Biochemist: A tyrosine, next to a threonine on an alanine-rich helix, marks the site on this Streptomyces kinase that our 90-residue minibinder is modelled against.

The target sequence is: MEPDREEVRGLTDMPELAVLVGLQAAGKSTFAGQRFSGRWVRVSKDRYPRSARHKQARQMREVGRALAEGRPVVVDNTNPSPQEWAPLVAAGHTYGARVAAYWFPPDPAGSLRRNAARAGRDRVPETGVRATLSRLRRPTPADGFDAVYEVTFDGRGGFAVREALTAGPDAGPPAGPPAGPSAGPDAGAGG

The starting binder is: MIKFKDYELSLLLVGTDKKGKELLIFWLLSKKELRLFFYLYKNGEIGPAWQFSKEQMKEFKKILAESKEELKKAAFKLYEKEKKIHLEED

Here is the predicted structure of the unmutated complex.
């Protein structure tokens, strides 16, 4: 039946939003370059000038534009807590995106060591790493992510990725409304 | 950000939906860290921008029942105040 093809096409048209979560020097940017190349739009506040104002609004504009264009997006920041990731999750769902978290479990000693070995402006103060650590929370499906992946170094210059939380239909957002409503006028209105 | 009753109201995104209509995304943040994300179109259409829990939906419905026009007015005022920040091209 041709109607089935249109439903499948709708699913394949769904943009993707990947939110990286972890300490500085946890390997997020390297992982993003390896995993999210090609059509993926890479958004990172670290690419903005240090003097730039309104970095959050700039990030959200870039994310929203890419999602509206149907392009997949990876947000490569520390994103340590709901304060940082909740706006991204909301935007993703408003645009009908599949939203996934990529969790880099903290290794503070490793992050500090790797950060100290960085050259020039890529190095951040140790107090910044510790501040991030104090706020860092593991993302879960209750935070609104459609999937949560755990990312670790494989010891050979690459990464091991494990899918942690993609349980059945009831493992989605927190005890939410009945099926049908979702973020955004295009996503939930039709039910 | 501005205060709206017992919440912080923030404009998160000025964008365009897939049909080309301008849309705004805000959040209301309560002192208990309850986050109520909502969309607002310039024609005044308003609704949840995120799949709400039972608690979030109850709270949002209460706000709309008691203060819908006040919320929309505050949101549009915040948008006018901050739109340059959200629309600025680098």
């Amino acid at each position: 039946m041709e109607p089935d093809r249109e439903e499948v096409r709708g699913l394949t048209d769904m943009p993707e939003l990947a939110v990286l979560v972890g300490l500085q020097a946890a390997g997020k940017s390297t992982f993003a370059g390896q995993r999210f190349s090609g059509r993926w739009v890479r958004v990172s506040k670290d690419r903005y000038p240090r003097s730039a104002r309104h970095k959050q609004a700039r990030q959200m504009r870039e994310v929203g534009r890419a999602l509206a264009e149907g392009r997949p997006v990876v947000v490569d920041n520390t994103n340590p807590s709901p304060q940082e990731w909740a706006p991204l999750v909301a935007a993703g769902h408003t645009y009908g995106a599949r939203v996934a978290a990529y969790w880099f479990p903290p290794d503070p000693a490793g992050s500090l060591r790797r950060n100290a070995a960085r050259a020039g402006r890529d190095r951040v103060p140790e107090t910044g790493v510790r501040a991030t650590l104090s706020r860092l929370r593991r993302p879960t499906p209750a935070d609104g992510f459609d999937a949560v992946y755990e990312v670790t170094f494989d010891g050979r210059g690459g990464f091991a990725v494990r899918e942690a939380l993609t349980a059945g239909p009831d493992a989605g957002p927190p005890a939410g409304p009945p099926a049908g409503p979702s973020a955004g006028p295009d996503a939930g209105a039709g039910g | 950000m501005i205060k709206f009753k017992d919440y912080e109201l923030s404009l998160l995104l000025v964008g365009t939906d897939k049909k080309g209509k301008e849309l705004l995304i805000f959040w209301l943040l309560s002192k208990k860290e309850l986050r109520l994300f909502f969309y607002l179109y310039k024609n005044g259409e308003i609704g949840p921008a995120w799949q709400f829990s039972k608690e979030q939906m109850k709270e949002f419905k209460k706000i709309l029942a008691e203060s819908k026009e006040e919320l929309k007015k505050a949101a549009f005022k915040l948008y006018e105040k901050e739109k340059k920040i959200h629309l600025e091209e680098d």

Structural biologist: Every structure and every statement about binding here comes from computation, not experiment. At the start, the binder's strands lie across the target helix that carries P87, A90, T94 and that tyrosine, Y95. Its second helix and tail reach target H54, A57, R61 and R65.

Biochemist: Binder D90, at the tip of the tail, only grazes target R58. After D90W, does the binder bind more or less avidly?

Structural biologist: Apparently neither; predicted binding looks unchanged. The tryptophan lies against target R58 and R61 and the binder shifts, but added contact from a chain end may be worth little. The start remains the running best.

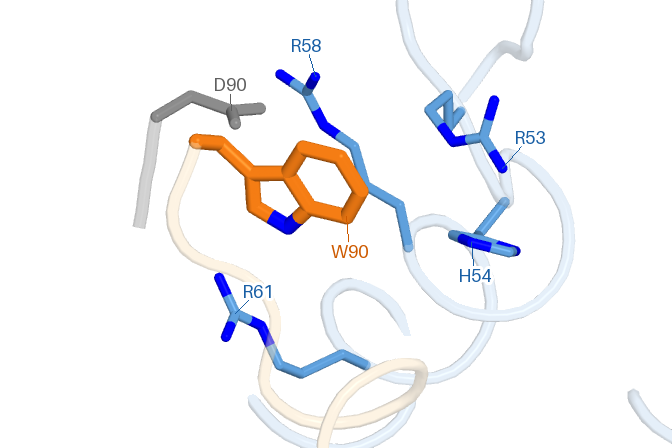
The D90W swap, with the old side chain gray, the new one orange, and target R53, H54, R58 and R61 blue. Each close-up shows one of several predicted models, with close polar atoms joined by dashes; the discussion ignores those that don't recur across predictions.

Biochemist: Binder L23, in the third strand, brushes target T94 and Y95. Is L23P harmful or helpful to the complex?

Structural biologist: Harmful, by prediction, so it is dropped. The proline makes no lasting contact, the binder moves, and its L13 leaves target M60. Proline lacks a backbone NH and probably distorts the strand.

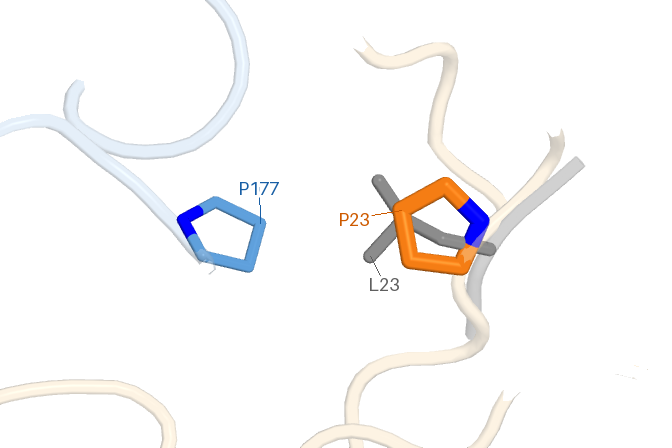
L23P, with the old binder laid onto the new pose, near target P177.

Biochemist: Binder F52 sits in a loop, with no consistent target contact. What happens to binding in the F52L design?

Structural biologist: It is predicted to fall steeply, and the binder can no longer be placed reliably. Contacts don't explain this, though the ring may support the binder's own fold. F52 stays.

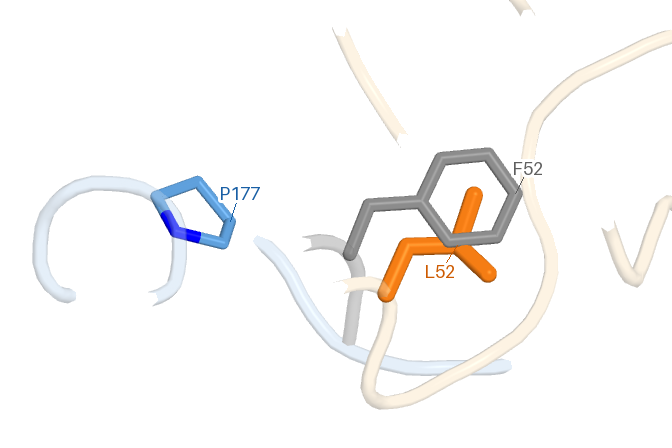
The F52L design laid onto the earlier pose, near target P177.

Biochemist: Binder L12, in the second strand, rests on target P87. Does L12V represent an improvement?

Structural biologist: Yes, a predicted improvement, and it becomes the running best. Valine still meets P87, with the binder repositioned. Its short, branched side chain suits a strand and may let the sheet sit more comfortably against the helix.

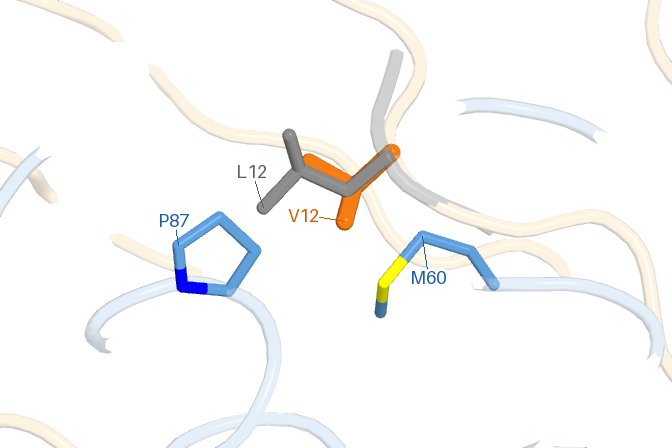
L12V beside target M60 and P87.

Biochemist: Binder F37, in the fourth strand, covers target A86, P87 and A90. After F37Y, is binding more or less avid?

Structural biologist: Far less avid, the prediction suggests, so F37 stays. Tyrosine covers the same residues in an altered pose. That patch is nonpolar, so the added hydroxyl may be buried without a hydrogen-bond partner.

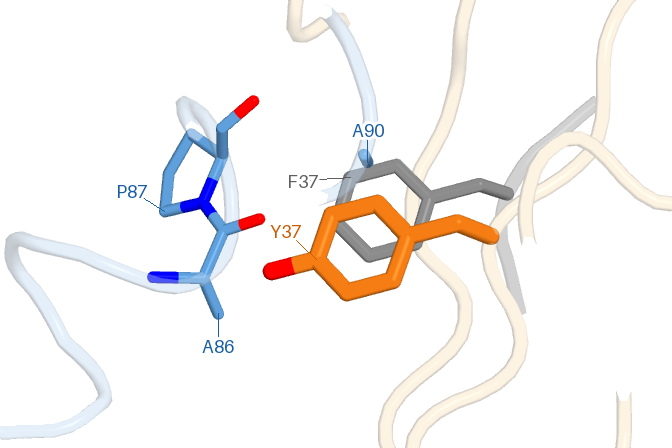
F37Y beside target A86, P87 and A90.

Biochemist: Binder G15, in the second strand, just reaches target Y95. Does G15F help or harm the complex?

Structural biologist: It harms the modelled complex and is set aside. The ring meets target T94 and Y95, binder L13 gains target A91, and binder I85 gains a backbone hydrogen bond to target R61. However, binder T16 loses its backbone hydrogen bond to Y95, so the bulk may pry that part of the strand away.

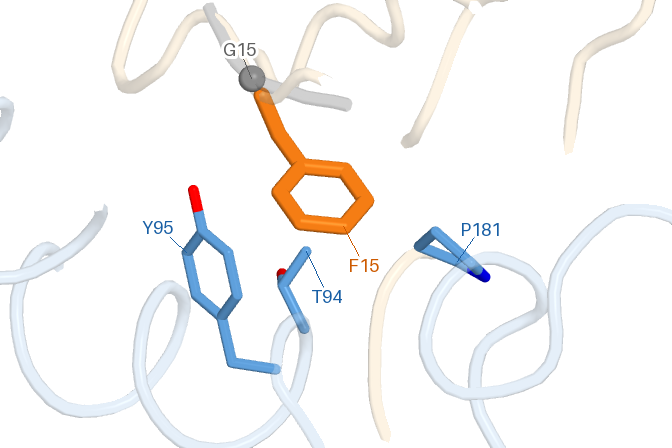
G15F, with the old binder laid onto the new pose, beside target T94, Y95 and P181.

Biochemist: Binder V12 touches target P87, and binder L13 touches target M60. Binder Y39, in the fourth strand, lies along target M1, E2 and P3, hydrogen-bonding to the backbone of M1 and E2. What happens with V12L, L13F and Y39M together?

Structural biologist: Predicted binding goes down sharply, and none is kept. L12 now meets target A86 and A90, F13 spans target M60, A91, T94 and Y95, and M39 has no stable partner. Binder W50 gains target A90, but binder I25, W27 and F37 lose target T94, P87 and A86, respectively. The sheet seems to be displaced, though no single swap can be blamed.

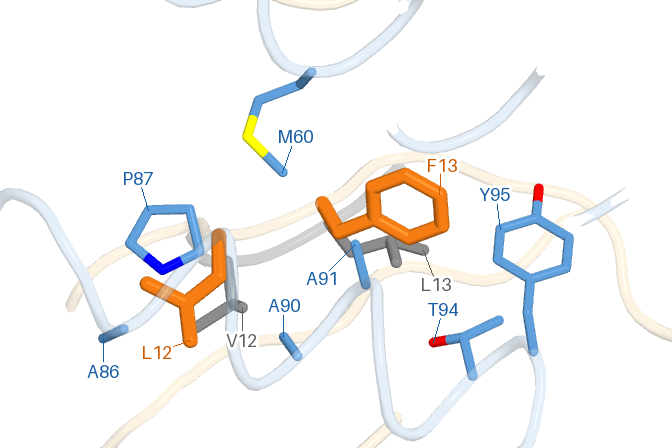
L13F and V12L, with the old binder laid onto the new pose, among target M60, A86, P87, A90, A91, T94 and Y95.

Biochemist: Binder K18, in a loop, forms a salt bridge with target E7. Is K18W an improvement?

Structural biologist: No; computed binding is neither better nor worse, and K18 stays. Tryptophan contacts target Y95, A179 and G180, while binder Y39 picks up target P177 and binder W50 picks up target D143. These gains may merely offset the lost charge pair.

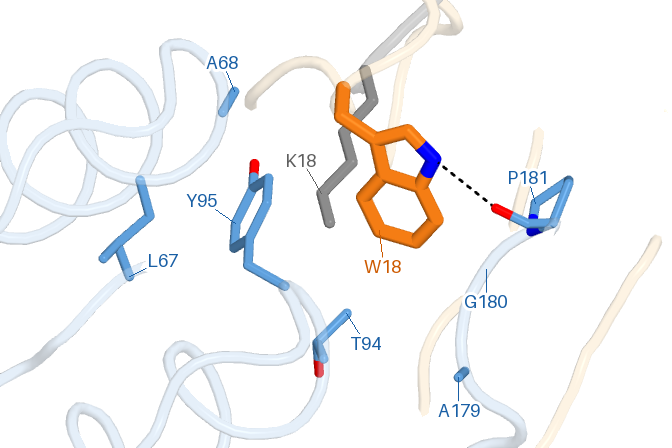
K18W among target L67, A68, T94, Y95, A179, G180 and P181.

Biochemist: Binder E45, in the fifth strand, leans on target M1. After E45D, does the binder hold on more or less avidly?

Structural biologist: Apparently neither, in the model, so the running best stands. The aspartate meets target P181 instead. The charge is preserved, and both partners lie toward the target's ends, which are probably flexible.

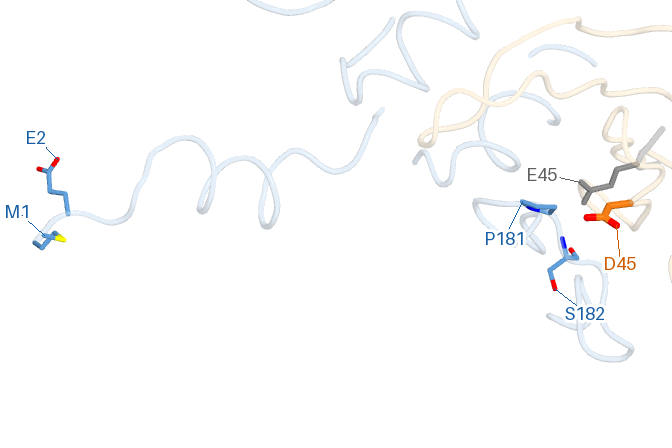
E45D with target M1, E2, P181 and S182.

Biochemist: Binder W50, in a loop, lies against target V89, H93 and G144. Is W50G harmful or helpful?

Structural biologist: Very helpful, by prediction, and this is the new running best. G50 makes a backbone hydrogen bond to target T94, binder Q51 settles against target H93, and binder K18 hydrogen-bonds to the backbone of target Y95. Removing the large ring probably lets the loop's main chain approach the helix.

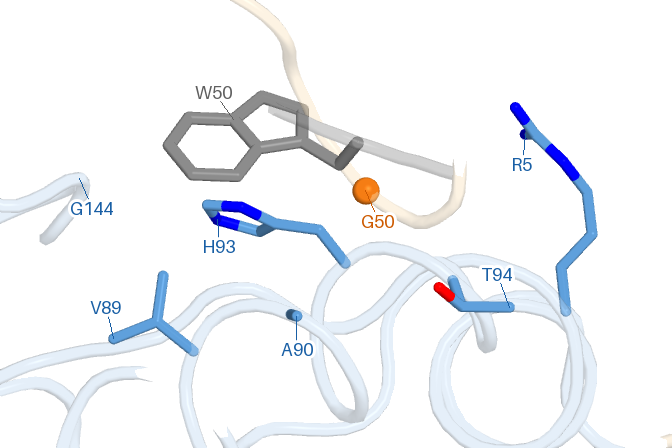
W50G with target R5, V89, A90, H93, T94 and G144.

Biochemist: Binder T16, in the second strand, has a backbone hydrogen bond to target Y95. Binder W27, in the third strand, and M57, in the first helix, currently have no regular target partner. What happens to binding with T16P, W27Q and M57A?

Structural biologist: It is predicted to go up, and all three swaps join the running best. P16 keeps the bond to Y95, presumably through its carbonyl. Q27 skims target P87, and the new alanine makes no lasting contact. The binder shifts, and its D90 forms a salt bridge with target R58. Which swap is responsible remains unresolved.

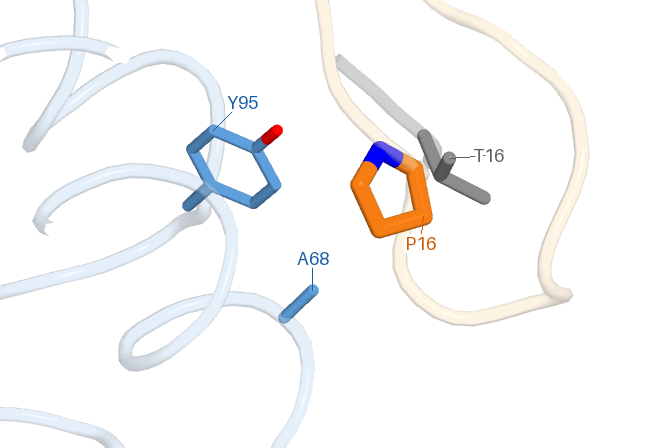
T16P beside target A68 and Y95.

Biochemist: Binder K54, in the first helix, has no persistent target contact. Does K54H improve binding?

Structural biologist: No; it is expected to be about the same, so K54 stays. The histidine finds no partner either. In the tail, binder E88 gains a salt bridge with target R61 while binder D90 loses its own with target R58, perhaps an even trade.

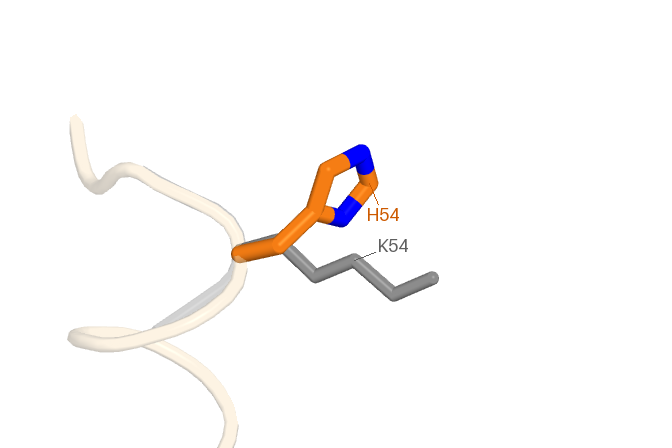
K54H, with the old binder laid onto the new pose and no target residue close enough to draw.

Biochemist: Binder Q51, in a loop, rests against target H93. After Q51K, is binding more or less avid?

Structural biologist: Predicted binding looks unchanged, and the swap is not kept. Lysine retains H93 and adds a salt bridge with target D146, but the binder moves and its D90 parts from target R58. One charge pair may simply replace another.

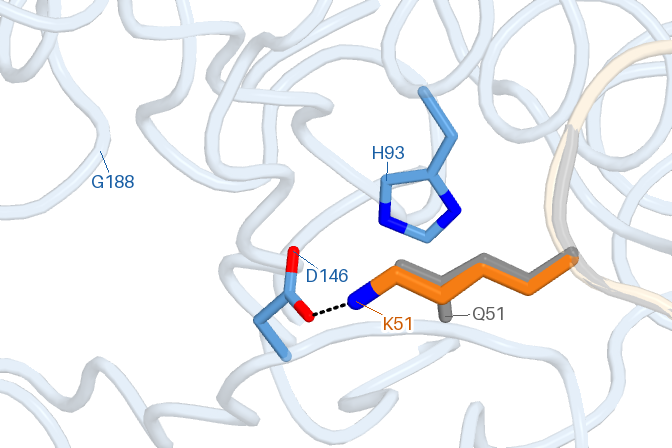
Q51K with target H93, D146 and G188.

Biochemist: Binder L23 now sits against target Y95. In this background, does L23P harm or help?

Structural biologist: It harms predicted binding, so L23 stays. Proline gives up that contact, and binder K18 loses its hydrogen bond to the Y95 backbone. A setback in both backgrounds fits the idea that proline disturbs this strand.

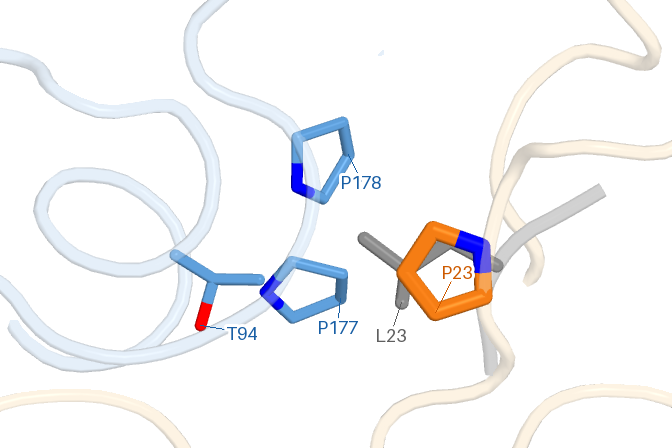
L23P, with the old binder laid onto the new pose, near target T94, P177 and P178.

Biochemist: Binder F37 still covers target A86, P87 and A90. What happens to binding in the F37I design?

Structural biologist: It likely stays put, according to the model, and the running best is unchanged. Isoleucine covers the same patch. Binder L23 gains target T94, while binder G50 loses its hydrogen bond to T94 and binder D90 its salt bridge. Taken with F37Y, this suggests that being nonpolar matters more here than being aromatic.

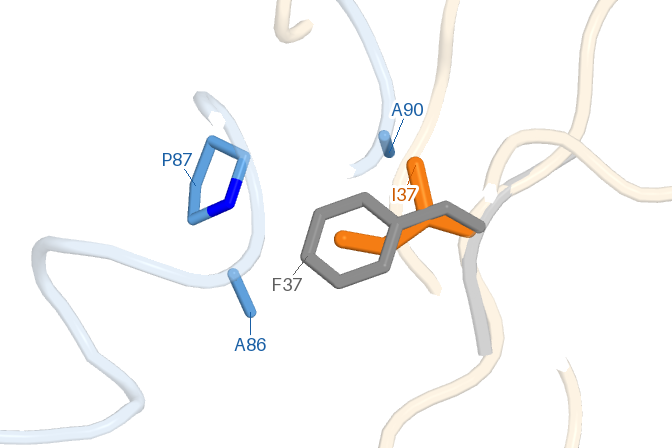
F37I, with the old binder laid onto the new pose, beside target A86, P87 and A90.

Biochemist: Which design comes out best overall?

Structural biologist: The one carrying L12V, T16P, W27Q, W50G and M57A. It is predicted to bind far better than the start, and its interface is modelled with confidence.

Its sequence is: MIKFKDYELSLVLVGPDKKGKELLIFQLLSKKELRLFFYLYKNGEIGPAGQFSKEQAKEFKKILAESKEELKKAAFKLYEKEKKIHLEED

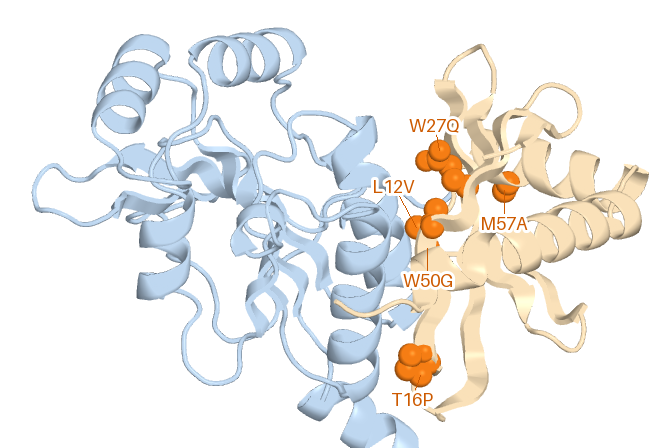
The whole final complex, with the target pale blue, the binder pale orange, and side chains that differ from the start as orange spheres.

Biochemist: So what does this target want from a binder?

Structural biologist: The predictions favor a nonpolar sheet face against its helices. Binder V12 and L13 cover target M60, with V12 also on target P87. Binder L23 meets target Y95, and binder I25 meets target A91 and T94. Valine is preferred to leucine at binder position 12, and either phenylalanine or isoleucine serves at 37, over target A86, P87 and A90.

Around that face, they favor hydrogen bonds involving the backbone: binder P16 and K18 to target Y95, binder G50 to target T94, and binder H86 and E88 to target R61. Glycine does much better than tryptophan at binder position 50. The binder's acidic E89 and D90 pair with target R65 and R58, although the D90 pair looks dispensable.

On the binder, the predictions argue against proline at 23, tyrosine at 37, phenylalanine at 15, and leucine in place of F52, even though F52 has no regular target partner. A larger side chain that touches more of this target is not, by that alone, expected to bind it better.